Designing a nanobody against a THUMP domain

The target is the THUMP domain of ribosomal RNA large subunit methyltransferase K/L from Aeromonas salmonicida: IGYKACLWSRFASRIVLVLSEFQMNDDLDLYLGAHTIPWEEHFSGTSTIAVDFTGTNPAIRNTQYGALKIKDAIVDRFTKRGHVRPDVDKKAPDIRIMAHLGKGKANITLDL

The starting binder is a 120-residue nanobody: QVQLVESGGGLVQPGGSLRLSCAASGFTFSRSLLTWVRQAPGKGPEWIAVITSSGQTFRTDSTKGRFTISRDNAKNTLYLQMTSLKPEDTALYYCAKGRYDEHGIEEEYRGPGTQVTVSS

Predicted structure:
């Protein structure tokens, strides 16, 4: 799934890697969808991160809340697997994660 | 009192299939977050799959899509269908009831587990 979206993104103004797409009915689905991504295969816990969240629906009416849930899922995955957890740096992160909520689905991408 | 009892494990050859069951009682099964977890000797627990009260499922990449979680609310039973089994799947498999809150997902209760051994 991810590499197909990355190939198409090479013809746009920037390159992204699609990590996951899933049906999103509530904030638990968002947490689980993000938590099951193998983040530690994409970057080290010593990296800083920022999560950008766009789109809303009845379950996630606040984009800051959506971003927080994804950040929590990432941090929890690193911590529960015994890794150093990434810190947040909204201004100049090493790794930028993009999430988009539309048409009942969530799409989580890594901005390359 | 909460009870989770797994069954369906055993010895199976590589490439084989098993269906694990988890009989549940003592809580509202249909409203519960349910998981399968495995633990191999000398290793930490590994979440295999989770099913929400709405029926949505999420699973670990490590099983490469070979394992499918499902639930039957009428029978208060959770299932794990395992196919194309490999020696690395050898582990104690247990089901667990989870709780989701502002701190994430935590295991509330778990069963004693059922042993799955994949060997020639």
């Amino acid at each position: 799934i991810g590499y197909k979206a990355c190939l198409w993104s090479r013809f746009a103004s920037r390159i992204v890697l699609v990590l996951s797409e899933f049906q999103m009915n509530d904030d638990l689905d968002l947490y689980l969808g993000a938590h099951t991504i193998p983040w530690e295969e994409h970057f080290s816990g010593t990296s800083t991160i920022a999560v950008d969240f766009t789109g809303t629906n009845p379950a996630i009416r606040n984009t800051q809340y959506g971003a927080l849930k994804i950040k929590d899922a990432i941090v929890d995955r690193f911590t529960k697997r015994g890794h150093v957890r990434p810190d947040v740096d909204k201004k100049a992160p090493d790794i930028r994660i993009m999430a988009h909520l539309g048409k009942g689905k969530a799409n989580i991408t890594l901005d390359l | 009192q909460v009870q989770l009892v797994e069954s369906g494990g055993g010895l199976v050859q590589p490439g084989g299939s098993l269906r694990l069951s988890c009989a549940a009682s003592g809580f509202t099964f249909s409203r519960s977050l349910l998981t399968w977890v495995r633990q191999a000797p000398g290793k930490g627990p590994e979440w295999i799959a989770v099913i929400t009260s709405s029926g949505q499922t999420f699973r670990t990449d490590s099983t490469k899509g070979r394992f499918t979680i499902s639930r039957d609310n009428a029978k208060n039973t959770l299932y794990l269908q395992m196919t194309s089994l490999k020696p690395e799947d050898t582990a104690l498999y247990y089901c667990a009831k989870g709780r989701y809150d502002e701190h994430g997902i935590e295991e509330e209760y778990r069963g004693p587990g059922t042993q799955v051994t994949v060997s020639s």

The site centres on a target helix that presents Leu28, Tyr31 and Leu32 beside acidic Asp27 and Asp29. The binder meets it with Val50, Thr52, Gln56 and Phe58 of CDR2, and Tyr100 and Ile105 of CDR3. Numbering is sequential along each chain.

Every structure and effect on binding here comes from computation, not experiment. Each design makes substitutions in the template, the best binder so far.

True or false: Arg59Leu with Tyr100Phe would boost the binder's affinity?

Prediction: False; affinity stays level, and the template stands. Phe100 keeps the ring contacts with target Asp27, Leu28 and Tyr31, but lacks the hydroxyl that hydrogen-bonds to Asp27 and Lys69. Position 59 only grazes the target either way. The hydroxyl therefore seems dispensable.

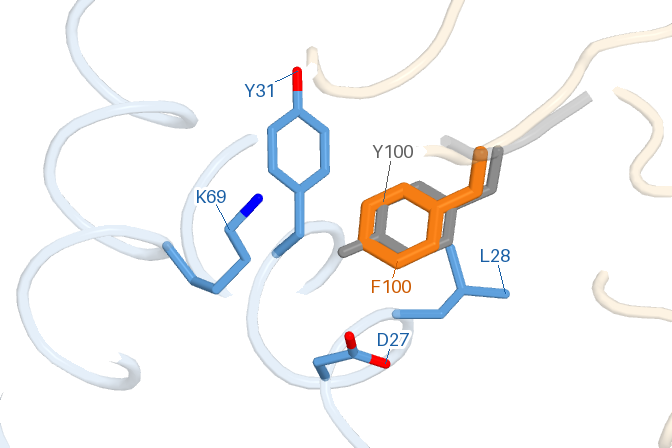
Tyr100Phe, with the old side chain gray, the new one orange, and target Asp27, Leu28, Tyr31 and Lys69 blue. Here and below, any dashes link polar atoms that lie close in one sampled model; only those that persist from model to model count as bonds in the text.

Does binding go down after Val50Tyr?

Prediction: No, it goes up, and this design becomes the template. Valine touches only target Leu32, whereas tyrosine also lies against Thr36 and hydrogen-bonds to His35. Reaching further along the helix plausibly explains the gain, together with new binder framework contacts to target Lys80 and Arg81.

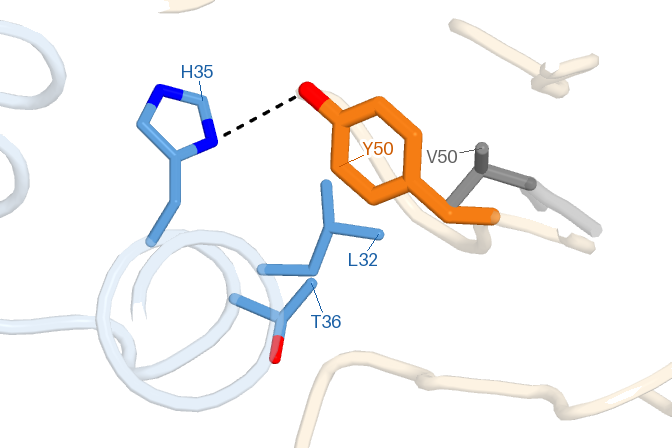
Val50Tyr beside target Leu32, His35 and Thr36.

Would the binder bind better or worse after Tyr50Val and Gln56Asn?

Prediction: Probably worse, so neither is kept. Returning to valine gives up target His35 and Thr36. Asn56, one methylene shorter than glutamine, trades a hydrogen bond to the backbone of target Gln23 for one to Asp29. Either substitution could be responsible.

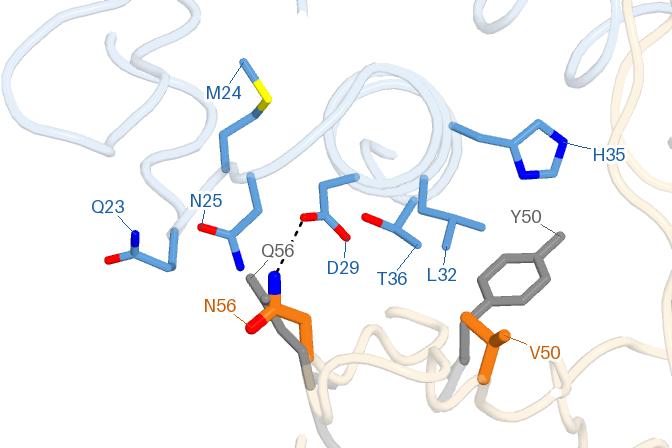
Tyr50Val and Gln56Asn with target Gln23, Asp29, Leu32, His35 and Thr36.

Suppose Arg59His and Tyr100Arg are introduced. What happens to binding?

Prediction: It weakens, and the template stays. Arg100 forms a salt bridge with target Asp27, but loses tyrosine's contact with Tyr31 and brings a positive charge near Lys69. Those costs may outweigh the new ion pair. His59, like the arginine it replaces, merely brushes target Thr36, though its effect cannot be separated.

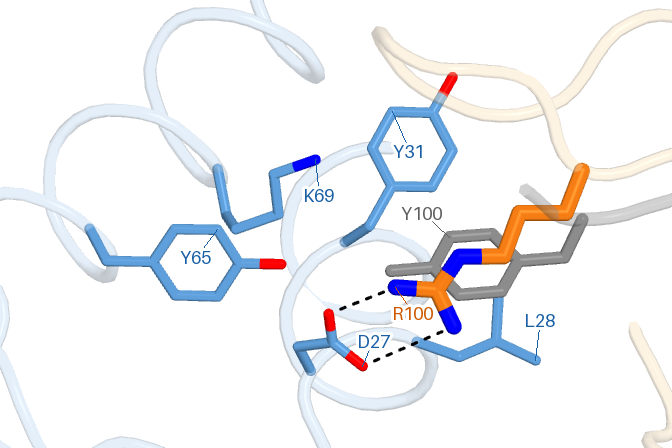
Tyr100Arg among target Asp27, Leu28, Tyr31 and Lys69.

True or false: Leu33Phe, Tyr50Val and Ile105Tyr together would raise affinity?

Prediction: True, affinity rises greatly, and all three enter the template. In CDR1, Leu33 hardly reaches target Leu28 and Leu32, while the larger Phe33 rests against both. Tyr105 keeps target Tyr31 but gives up isoleucine's contacts with those leucines and a backbone hydrogen bond to Lys80. Val50 again touches only target Leu32, and the binder's Gly44 gains backbone hydrogen bonding to target Arg81. Covering the leucines with a ring is a plausible benefit, but no substitution can take the credit alone.

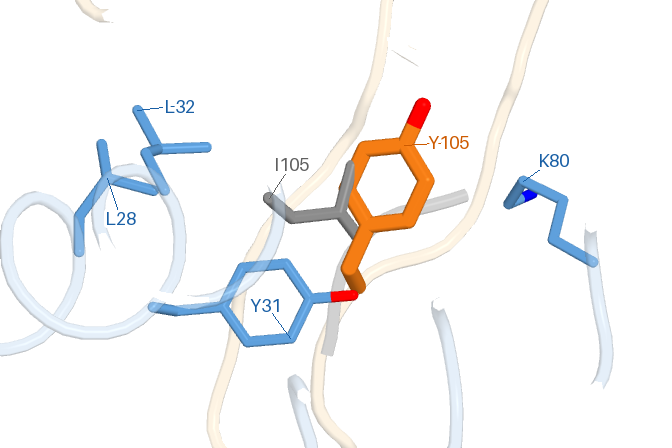
Ile105Tyr with target Leu28, Tyr31, Leu32 and Lys80.

Does binding drop when this template receives Val50Tyr and Gln56Asn?

Prediction: Yes, sharply, and the pair is discarded. Tyr50 regains target His35 and Thr36, but Asn56 leaves target Gln23 to hydrogen-bond with Asp29. The binder's Gly44 also loses its hold on target Arg81. This design alone cannot divide the loss between the substitutions.

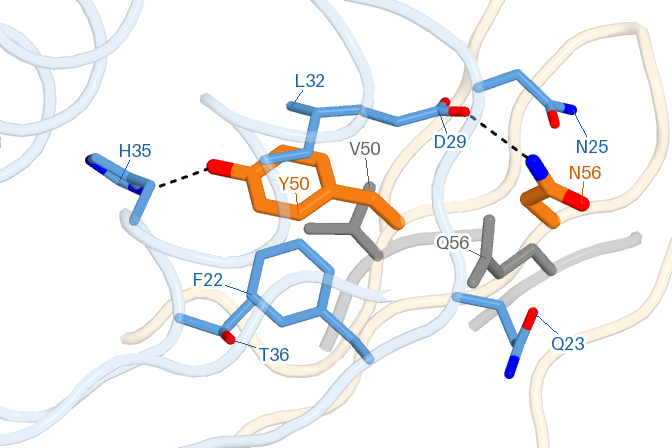
Val50Tyr and Gln56Asn near target Gln23, Asp29, Leu32, His35 and Thr36.

Would binding be better or worse with Ser53Val and Gln56Asn?

Prediction: Much worse, so the template is unchanged. In the template's CDR2, Ser53 has no lasting contact, while Gln56 lies against target Gln23 and bonds to its backbone. The altered binder cannot be placed reliably on the target, so there are no new contacts to explain the loss.

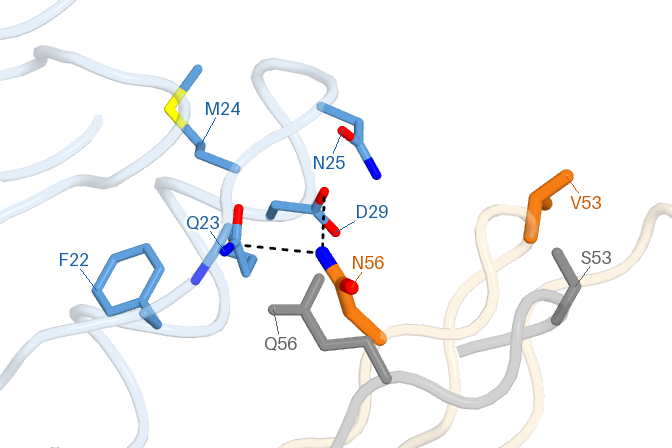
Ser53Val and Gln56Asn with target Phe22, Gln23, Asn25 and Asp29.

Suppose the binder takes Gln56Asn, Gly98Asp and Glu108Gln. How does binding respond?

Prediction: It weakens greatly, and none is retained. Gly98 and Glu108 of CDR3 have no consistent target partners, and the new binding arrangement is uncertain. Disturbing the link from binder Gln56 to target Gln23 is one suspect, although replacing a flexible glycine could also reshape CDR3.

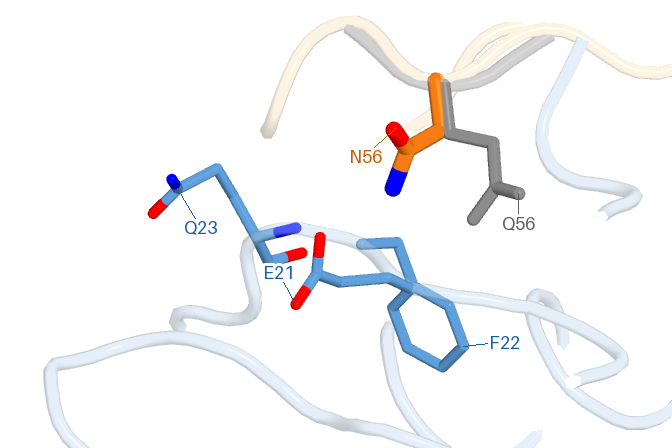
Gln56Asn near target Glu21, Phe22 and Gln23, with the old binder laid onto the new pose.

True or false: Gln56Asn by itself would improve affinity?

Prediction: False; affinity falls steeply, and Gln56 stays. Here Asn56 hydrogen-bonds to both target Asp29 and the Gln23 backbone, yet no longer nestles against Gln23. Elsewhere, binder Phe33 loses target Leu32, and binder Gly44 loses target Arg81. One inference is that the shorter side chain reaches its partners only by shifting the binder. This substitution is enough for a large predicted loss, despite its added hydrogen bond.

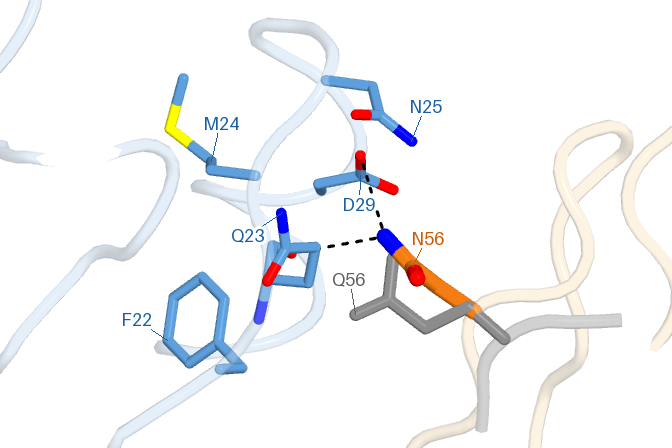
Gln56Asn beside target Phe22, Gln23, Asn25 and Asp29.

Does binding decrease after Thr52Met, Phe58Met and Glu102Trp?

Prediction: Yes, by a wide margin, and the template holds. Thr52 and Glu102 make only glancing contacts, but the Phe58 ring sits among target Phe22, Asp29, Leu32, Gly33 and Thr36. Flexible methionine may fill that space poorly. With three substitutions and no dependable model of the complex, this remains a guess.

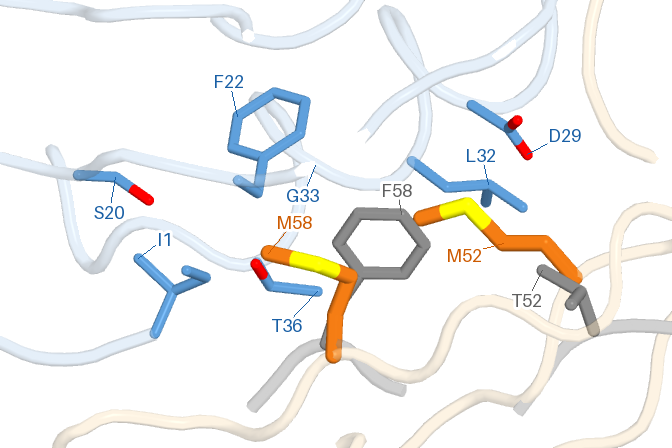
Thr52Met and Phe58Met with target Phe22, Asp29, Leu32, Gly33 and Thr36.

Would the binder bind better or worse after Gln56Trp?

Prediction: Far worse, and the substitution is set aside. Tryptophan replaces the slender amide that reaches the backbone of target Gln23 with a bulky, rigid ring system, and no trustworthy placement emerges. Since both shorter and bulkier replacements fare badly, the position appears to need glutamine's particular reach and shape.

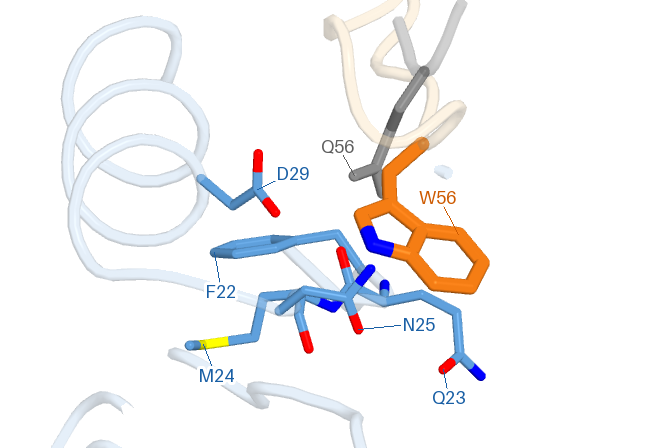
Gln56Trp near target Phe22, Gln23, Asn25 and Asp29.

Suppose Phe33Leu, Ser54Thr and Gly98Ile are made together. What becomes of binding?

Prediction: It weakens severely, so none is carried forward. Leu33 still meets target Leu28 and Leu32, and positions 54 and 98 have no stable contacts before or after. Binder Trp47 loses target Leu32 and binder Tyr100 no longer rests on target Asp27, but other contacts form. The contacts do not readily explain so large a drop.

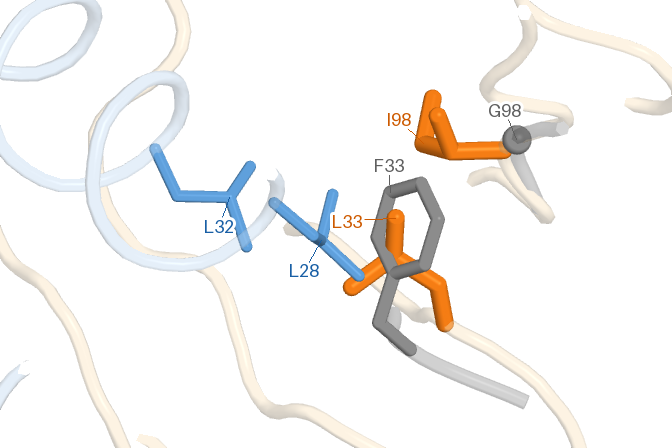
Phe33Leu and Gly98Ile with target Leu28 and Leu32.

True or false: Val50Tyr alone would strengthen binding in the current template?

Prediction: False; affinity stays about level, and Val50 remains. Tyrosine again adds target His35 and Thr36, but binder Gly44 loses its hydrogen bonds to target Arg81 as the framework contacts rearrange. These effects may cancel, whereas the starting binder has no such Gly44 bonds to lose. The result also suggests that the earlier large gain comes from Phe33, Tyr105 or both.

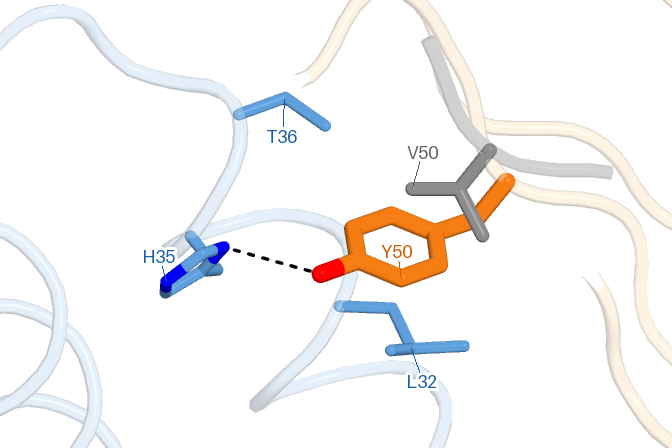
Val50Tyr with target Leu32, His35 and Thr36.

Does binding go down with Thr52Arg and His103Lys?

Prediction: No, it goes up, and both join the template. Thr52 only skims target Asp29 and Leu32. Arg52 forms salt bridges with target Asp26 and Asp29 and lies along Leu28 and Leu32, its charged tip and hydrocarbon stem matching an acidic patch beside a nonpolar one. Position 103 has no persistent contact either way, so Arg52 is the likelier cause, though it is not tested alone.

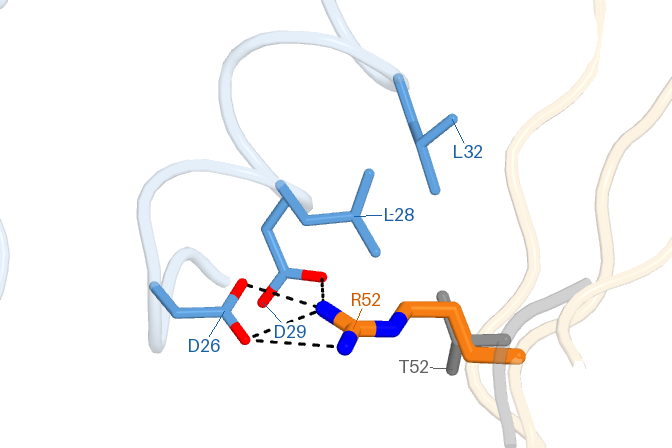
Thr52Arg among target Asp26, Leu28, Asp29 and Leu32.

This design is the best overall, with predicted binding far stronger than at the start. It carries Leu33Phe, Thr52Arg, His103Lys and Ile105Tyr: QVQLVESGGGLVQPGGSLRLSCAASGFTFSRSFLTWVRQAPGKGPEWIAVIRSSGQTFRTDSTKGRFTISRDNAKNTLYLQMTSLKPEDTALYYCAKGRYDEKGYEEEYRGPGTQVTVSS

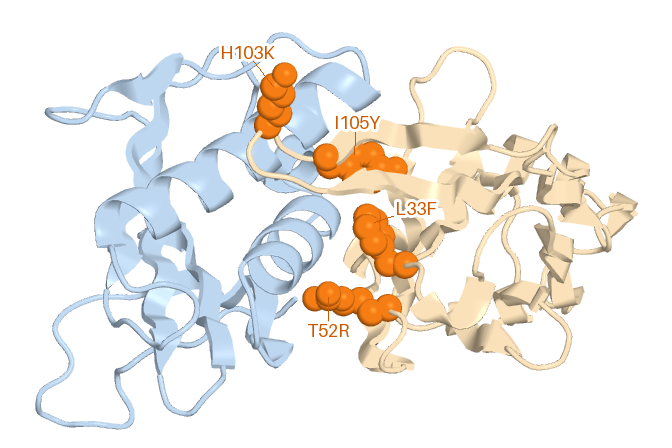
The final complex, with the target pale blue, the binder pale orange, and side chains that differ from the start as orange spheres.

For this target, the predictions favor a largely aromatic cover over Leu28, Tyr31 and Leu32, supplied by binder Phe33, Trp47, Phe58, Tyr100 and Tyr105. Position 100 appears to accept phenylalanine, and position 50 takes valine or tyrosine, with any advantage depending on the rest of the binder. At the polar edge, they favor arginine at 52 facing target Asp26 and Asp29, and glutamine at 56 reaching the target's Gln23 backbone. The binder framework also takes part, with Gly44 bonding to target Arg81 and Glu46 pairing with target Arg77 and Arg81.

The predictions argue most clearly against asparagine or tryptophan at binder position 56. Arginine at 100, methionine at 58 and replacements for Gly98 also look unfavorable, although each appears only alongside other substitutions.